# Fitting a nanobody to a MORN repeat surface

A surface that mixes greasy side chains, charged groups and exposed backbone poses an awkward chemical problem: a binder has to cover the nonpolar parts without leaving polar ones buried and unpaired. Here that surface belongs to a MORN repeat-containing protein from Paenibacillaceae, and the binder is a 123-residue nanobody. All structures and binding effects below are computed predictions, not experimental findings.

Target sequence: MSMQNGLGTEYYPSGRVRYVGEFKDGIYHGTGKVYWETNGILMYEGELKDGDFNGHGTSYFSDGRLCHKGMFKDGRPSFQ

Starting nanobody: EVQLLESGGGEVQPGGSLRLSCAASGFTFSDYTMSWYRQAPGKQREWVSTIDSVGNINYAESVKGRFTISRDNAKNTLYLQMSSLRAEDTAVYYCATRIFYFDFGSGYSKLYWGQGTLVTVKP

Predicted starting complex, target first:
């Protein structure tokens, strides 16, 4: 059995979902969803590379308001 | 500062056993998935086993049934109990963790490695 590759789920210590989506060698990759631990609200949906927000995606504040929709590079919003 | 320090390596006869430890500091150990990797001479580093924050465990097929991963969150320590050791298990063993950093609209992670501990299974 190899490391996690393909679709999977990772949890916070509380048992709440941290991430649902694609993995490459146990690392967030491809596309997926990341959640805030405290309230279970979506933090990020989109592309990931090497565990970072990277590519097209959407991020949200912990109250659910849109933070950034568009491109991300090396984990950060890219405003181009 | 995140630090991971492996210990417990040494020389062993085929069929023998060793227990590796990884002392962790500089992060909330219980929050994170912990992994063992190994690198044999002349080979790429390969994954061995993983234990997540809620206790889910996975093993590489080559070690399943022979190695047991565990963690002691009170001591911030990761373990690998190795049994039925074979020559092909000779490698430097590393513990690793990926720590996530989230800040308003941004999300990235960083993979941390220990320095490794050498396991030699004699012919």
């Amino acid at each position: 059995m190899s490391m996690q590759n393909g679709l999977g789920t990772e949890y916070y210590p509380s048992g709440r979902v941290r991430y649902v989506g694609e993995f490459k060698d146990g690392i967030y990759h491809g596309t997926g969803k990341v959640y805030w631990e405290t309230n279970g609200i979506l933090m990020y949906e989109g592309e990931l590379k090497d565990g970072d927000f990277n590519g097209h995606g959407t991020s949200y504040f912990s109250d659910g308001r849109l933070c950034h929709k568009g491109m991300f590079k090396d984990g950060r919003p890219s405003f181009q | 500062e995140v630090q991971l320090l492996e210990s417990g390596g040494g020389e062993v006869q085929p069929g023998g056993s060793l227990r590796l430890s990884c002392a962790a500091s500089g992060f909330t150990f219980s929050d994170y998935t912990m992994s063992w990797y190994r690198q044999a001479p002349g080979k790429q580093r390969e994954w061995v086993s993983t234990i997540d924050s809620v206790g889910n465990i996975n093993y590489a097929e080559s070690v399943k049934g022979r190695f047991t991963i565990s963690r002691d969150n009170a001591k911030n320590t990761l373990y690998l109990q190795m049994s039925s050791l074979r020559a092909e298990d000779t490698a430097v063993y590393y513990c690793a963790t990926r720590i996530f950093y989230f800040d308003f609209g941004s999300g990235y992670s960083k993979l941390y490695w220990g320095q490794g501990t050498l396991v030699t299974v004699k012919p």

Residues are numbered sequentially along each chain, not by an antibody scheme. Each trial mutates the best design so far, the incumbent, and is compared with it.

## 1. Y32L

Does Y32L improve complementarity with the target? No, predicted binding is about the same, and the incumbent stays. Tyr32, in the binder's CDR1 loop, only grazes the target's Arg18, so it may have little to lose. The leucine variant cannot be placed reliably, leaving its contacts unknown.

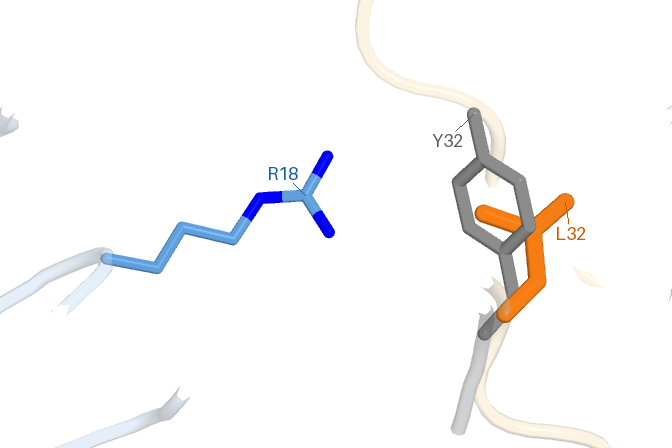
Y32L beside the target's Arg18, with the old side chain in gray, the new one in orange and target residues in blue. These views use one predicted model apiece and draw its polar contacts as dashes; a bond that most other predictions lack is treated as absent in the text.

## 2. F102I

Is F102I an upgrade over the incumbent? No, it is a predicted downgrade. Phe102 in the binder's CDR3 rests on a hydrophobic patch formed by the target's Val34, Met43 and Phe53. The variant has no dependable pose, but a shorter, branched isoleucine probably covers that patch less well than a broad ring.

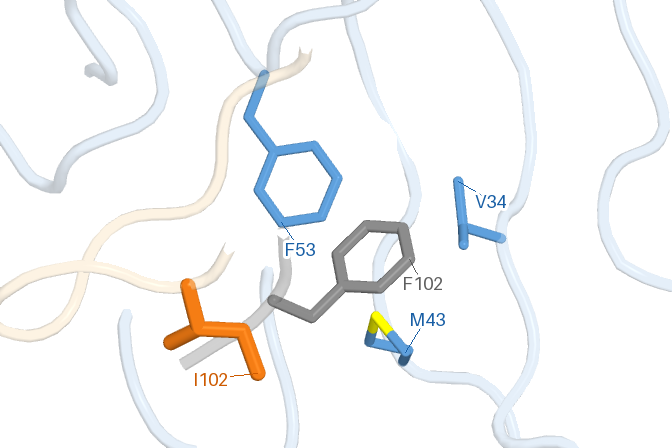
F102I laid onto the incumbent's pose, with target residues Val34, Met43 and Phe53.

## 3. F102P

Should F102P count as a gain-of-binding mutation? No, it is expected to lose binding. Proline removes the ring that meets the same hydrophobic patch, and it also restricts the loop's backbone. Either could matter, and the modeled complex is too uncertain to separate them.

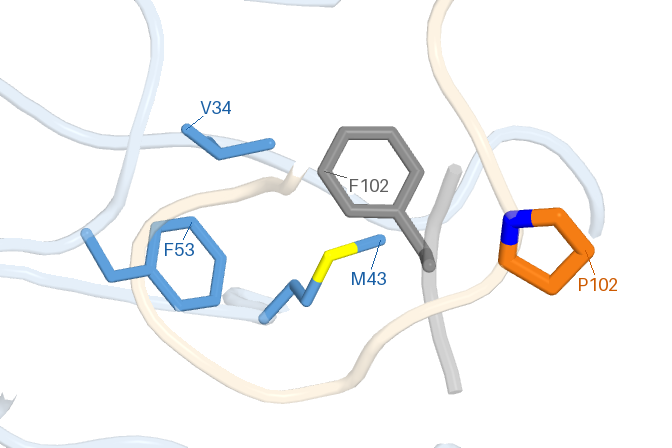
F102P superimposed on the incumbent's pose, beside the target's Val34, Met43 and Phe53.

## 4. G107K

What should we expect from G107K? Binding is likely impaired. Gly107 in CDR3 pairs its backbone with those of the target's Phe53 and Gly75 through hydrogen bonds. No reliable pose emerges with lysine, but such a close approach plausibly depends on glycine's small size and flexibility.

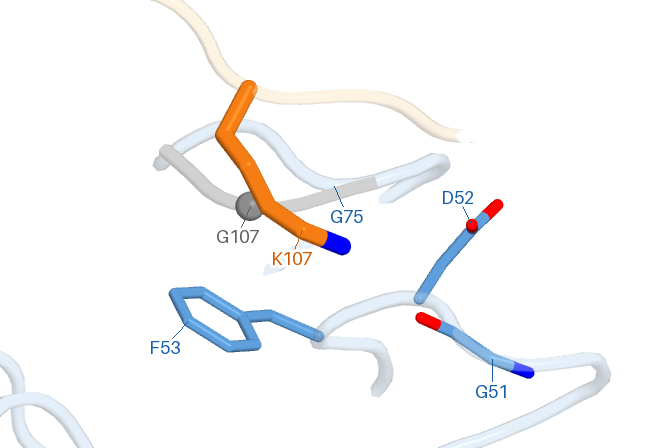
G107K laid onto the incumbent's pose, with target residues Gly51, Asp52, Phe53 and Gly75.

## 5. V54I, F102K and G105Q

Do V54I, F102K and G105Q together favor binding or disfavor it? The prediction is that they disfavor it. In the incumbent, Val54 of CDR2 lies against the target's Tyr11 and Pro13, while Gly105 of CDR3 skims target residues including Ser59 and Cys67. Putting charged lysine in place of the binder's Phe102 is a reasonable suspect, though three mutations and an uncertain pose leave the blame unassigned.

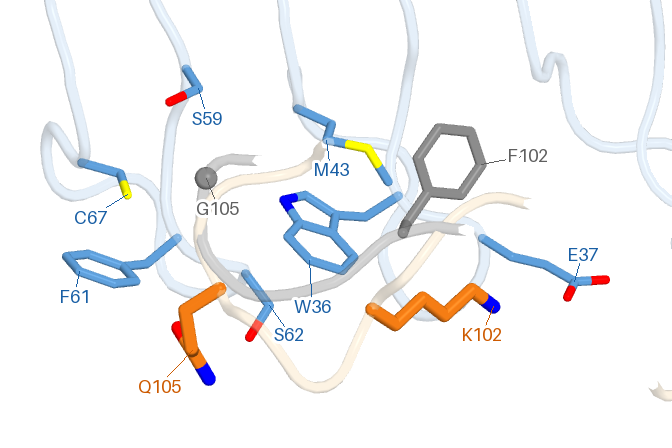
F102K and G105Q among target residues including Trp36, Met43, Ser59 and Cys67.

## 6. D31S

Would D31S make this nanobody a worse binder or a better one? Better, by prediction, and the variant becomes the incumbent. Asp31 in CDR1 sits against the target's Pro13. Serine keeps that contact, and its backbone adds a hydrogen bond to the target's Arg18. The smaller, neutral side chain may let the loop settle into a better position.

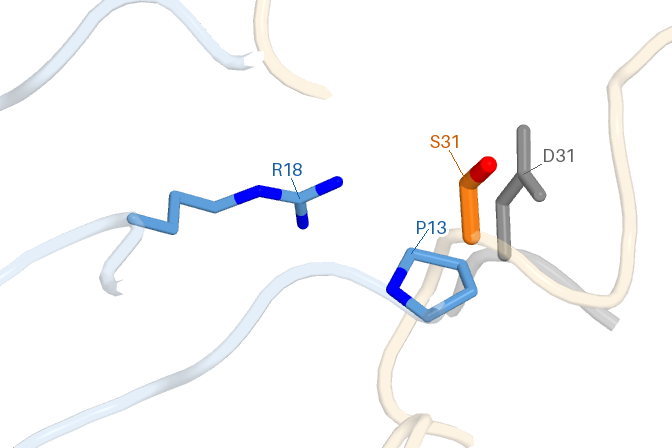
D31S with the target's Pro13 and Arg18.

## 7. R98W

Does R98W improve the fit at the interface? No, predicted binding becomes far worse. Arg98 in CDR3 leans on the target's Ile27 and hydrogen-bonds to the backbone of its Asp50. The variant's placement is unresolved, but a rigid tryptophan probably cannot reproduce arginine's combination of a long, flexible stem and a polar tip.

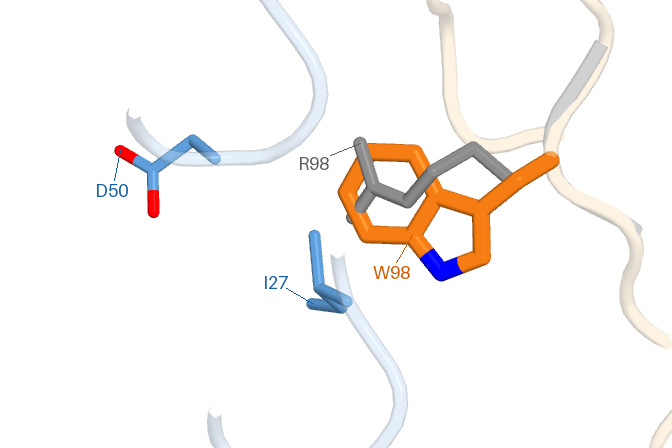
R98W superimposed on the incumbent's pose, near the target's Ile27 and Asp50.

## 8. Y59L, F102I and G105Y

Is the combination of Y59L, F102I and G105Y an upgrade? No, it is a large predicted downgrade, with no trustworthy pose. The binder's Tyr59, in CDR2, has no lasting target contact, and its Gly105 makes only glancing ones. F102I was already unfavorable alone, so the steeper fall may reflect an added cost from the other mutations.

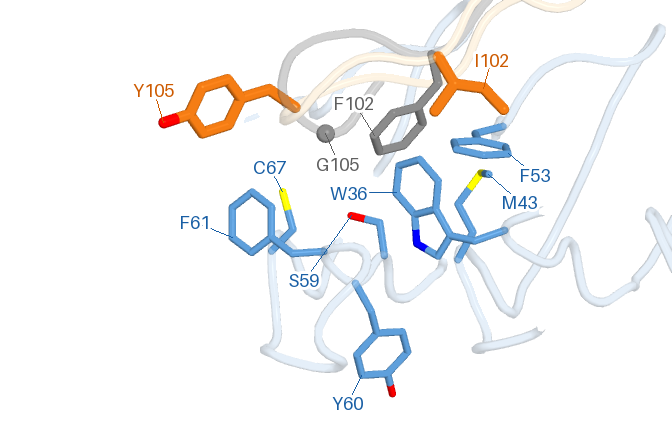
F102I and G105Y with target residues including Trp36, Met43, Phe53 and Cys67.

## 9. S31N, F102H and G107N

Do S31N, F102H and G107N make a gain-of-binding variant? No, modeled binding drops sharply, and the new contacts cannot be established. All three positions were engaged: the binder's Ser31 with the target's Pro13 and Arg18, its Phe102 with the target's Trp36, Met43 and Phe53, and its Gly107 in backbone pairing. Histidine is smaller and more polar than phenylalanine, and asparagine may crowd the glycine site, but their effects are not separated here.

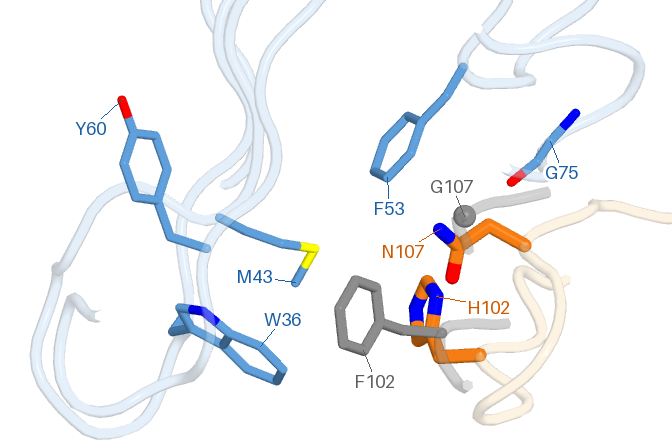
G107N and F102H laid onto the incumbent's pose, with the target's Trp36, Met43, Phe53, Tyr60 and Gly75.

## 10. V54A

How is V54A expected to compare with the incumbent? It likely binds less well. The binder's Val54 touches the target's Tyr11, whereas alanine holds no steady contact, presumably because it is too short. A new contact between the binder's Phe100 and the target's Gly51 apparently does not make up the difference.

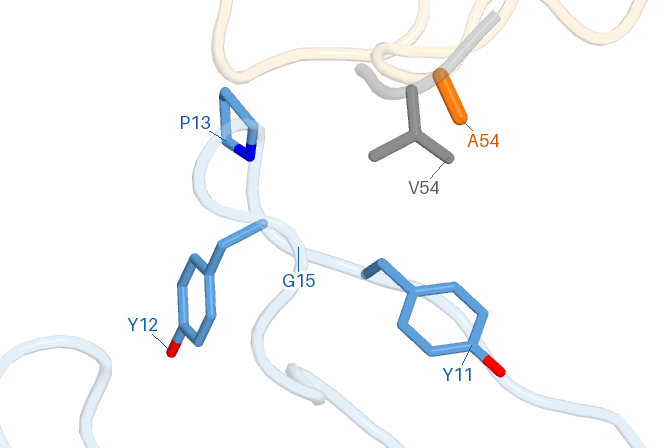
V54A beside target residues Tyr11, Tyr12, Pro13 and Gly15.

## 11. Y108M

Does Y108M favor binding or disfavor it? It strongly disfavors it in the prediction. Tyr108 in CDR3 lies against the target's Asp52, and the methionine variant finds no convincing pose. That contact alone hardly explains so large a loss; perhaps the ring also helps shape the loop.

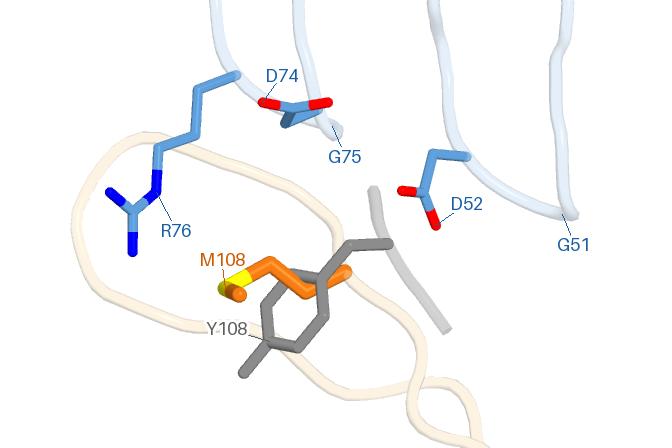
Y108M superimposed on the incumbent's pose, with the target's Gly51, Asp52, Asp74, Gly75 and Arg76.

## 12. F102Y

Would F102Y make binding worse or better? It is predicted to be better, and it joins D31S in the incumbent. Tyrosine preserves phenylalanine's packing against the target's Trp36, Met43 and Phe53 and adds a hydrogen bond to the backbone of the target's Tyr60. The likely advantage is that the ring still covers the greasy patch while its hydroxyl reaches a polar partner.

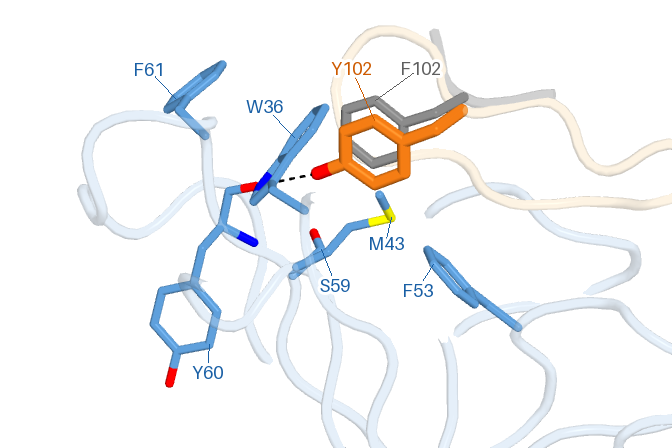
F102Y among target residues including Trp36, Met43, Phe53 and Tyr60.

## 13. S30Y

Does S30Y improve complementarity enough to help binding? No, predicted binding is essentially unchanged, so the incumbent stays. Ser30 in CDR1 only brushes the target's Pro13, while tyrosine packs against it. Aromatic rings often sit well on proline, but an extra contact need not bring a net gain.

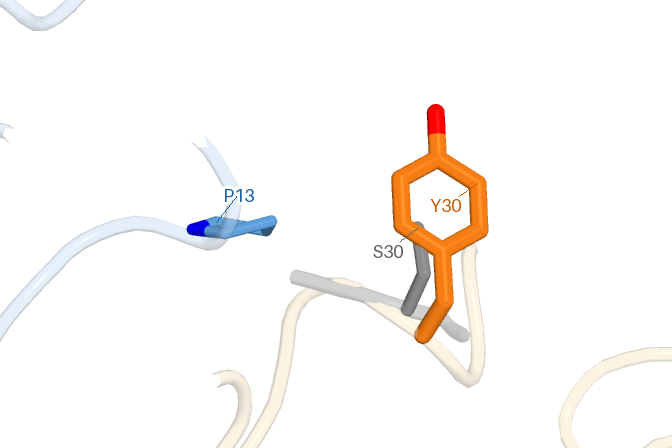
S30Y next to the target's Pro13.

## 14. S30Y, T33R and G105M

Are S30Y, T33R and G105M together an upgrade? Yes, a predicted upgrade, and all three are carried forward. The binder's Tyr30 again meets the target's Pro13. Thr33 in CDR1, which hydrogen-bonded to the target's Glu10 at the start, only grazes it by this stage. Arginine forms a salt bridge with that glutamate and a hydrogen bond to the backbone of the target's Gly26. At binder position 105, glycine's backbone hydrogen bond to the target's Ser59 gives way to light methionine contacts with the target's Gly75, Arg76 and Pro77.

Other CDR3 contacts shift too. The binder's Phe100 gains the target's Arg18, and its Tyr102 gains packing on the target's Tyr28 and a hydrogen bond to the Gly51 backbone. Binder residues Ser106, Tyr108 and Ser109 lose their packing on the target's Arg76, Asp52 and Gly51, respectively. With S30Y neutral alone, the salt bridge is a tempting explanation, but nothing separates T33R from G105M.

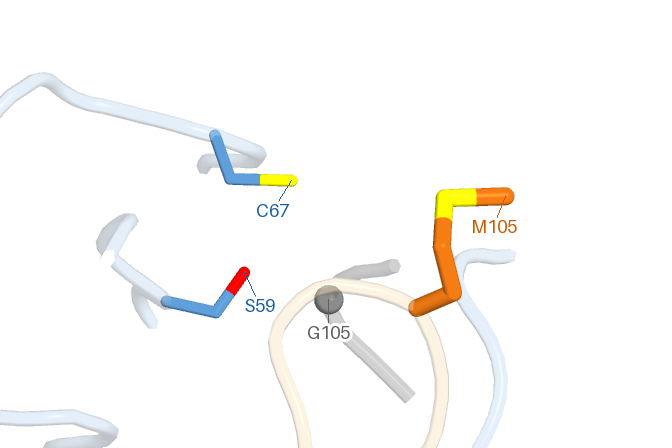
G105M with the target's Ser59 and Cys67.

## 15. F100L

Should F100L be considered a gain-of-binding mutation? No, its computed effect is neutral, and phenylalanine stays. The binder's Phe100 touches the target's Arg18 and Tyr28, while leucine keeps only Tyr28. This suggests that a nonaromatic hydrophobic side chain can serve here and that the arginine contact adds little.

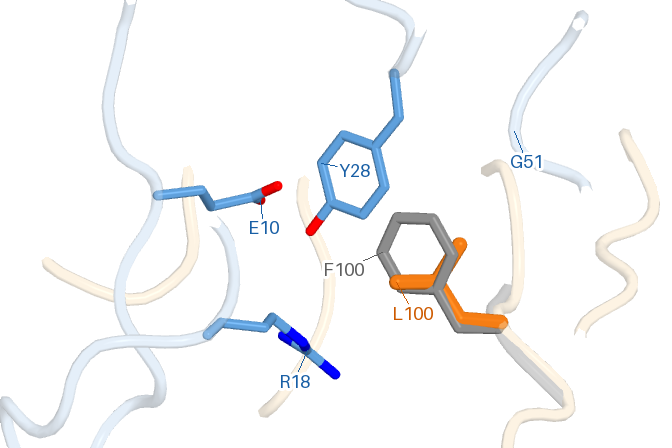
F100L among target residues Glu10, Arg18, Tyr28 and Gly51.

## 16. M105Y

What is the expected outcome of M105Y? Binding is likely much impaired. The binder's Met105 skims the target's Gly75, Arg76 and Pro77, and tyrosine is similarly light on the target's Cys67 and Pro77. Elsewhere, the binder's framework Trp47 trades the target's Ser2 and Met3 for Gln4, and the binder's Tyr108 picks up the target's Gly75. The rigid ring may shift the whole nanobody, though these contacts do not clearly explain the size of the loss.

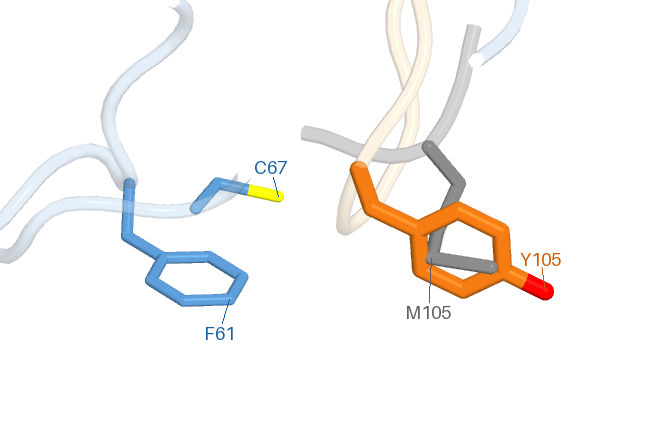
M105Y beside the target's Phe61 and Cys67.

## 17. Y30F, R33Q and Y102E

Do Y30F, R33Q and Y102E favor binding or disfavor it? They are predicted to disfavor it heavily, and no reliable pose results. Phenylalanine retains a ring that could meet the target's Pro13, but glutamine lacks the charge for a salt bridge to the target's Glu10. Glutamate puts a charge where the binder's Tyr102 covered the target's Tyr28, Val34, Met43 and Phe53. The latter two mutations look costly, though neither is tested alone.

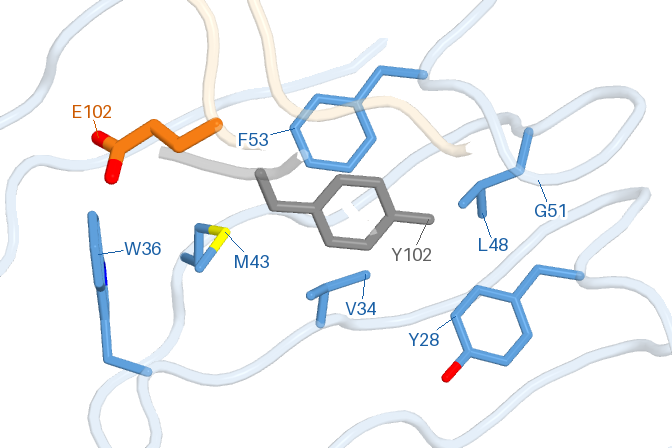
Y102E laid onto the incumbent's pose, with target residues including Tyr28, Val34, Met43 and Phe53.

## What this target wants from a binder

The best design is the one from trial 14, carrying S30Y, D31S, T33R, F102Y and G105M. It is predicted to bind far better than the start, with a confidently modeled interface.

Final sequence: EVQLLESGGGEVQPGGSLRLSCAASGFTFYSYRMSWYRQAPGKQREWVSTIDSVGNINYAESVKGRFTISRDNAKNTLYLQMSSLRAEDTAVYYCATRIFYYDFMSGYSKLYWGQGTLVTVKP

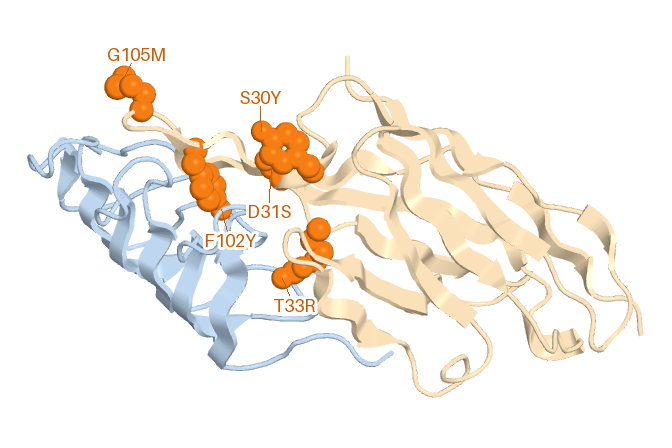
The final complex, with the target in pale blue, the binder in pale orange and side chains that differ from the start as orange spheres.

The predictions favor a CDR3 that combines aromatic packing with hydrogen bonds to the target's backbone. Binder position 102 does best with a six-membered ring on the hydrophobic patch, preferably tyrosine. Arg98, Gly107 and Tyr108 are worth keeping, although the final contacts do not explain Tyr108, while position 100 accepts phenylalanine or leucine. The binder's Trp47, Ser53, Phe104 and Ser109 also form part of the interface but were never varied.

In CDR1, the predictions favor serine over aspartate at 31. Arginine at 33, facing the target's Glu10, is supported only in combination with the binder's Tyr30 and Met105. The changes to avoid are shrinking the binder's Val54, putting tyrosine at 105, giving position 107 a large side chain, and replacing the ring at 102 with an aliphatic or charged residue.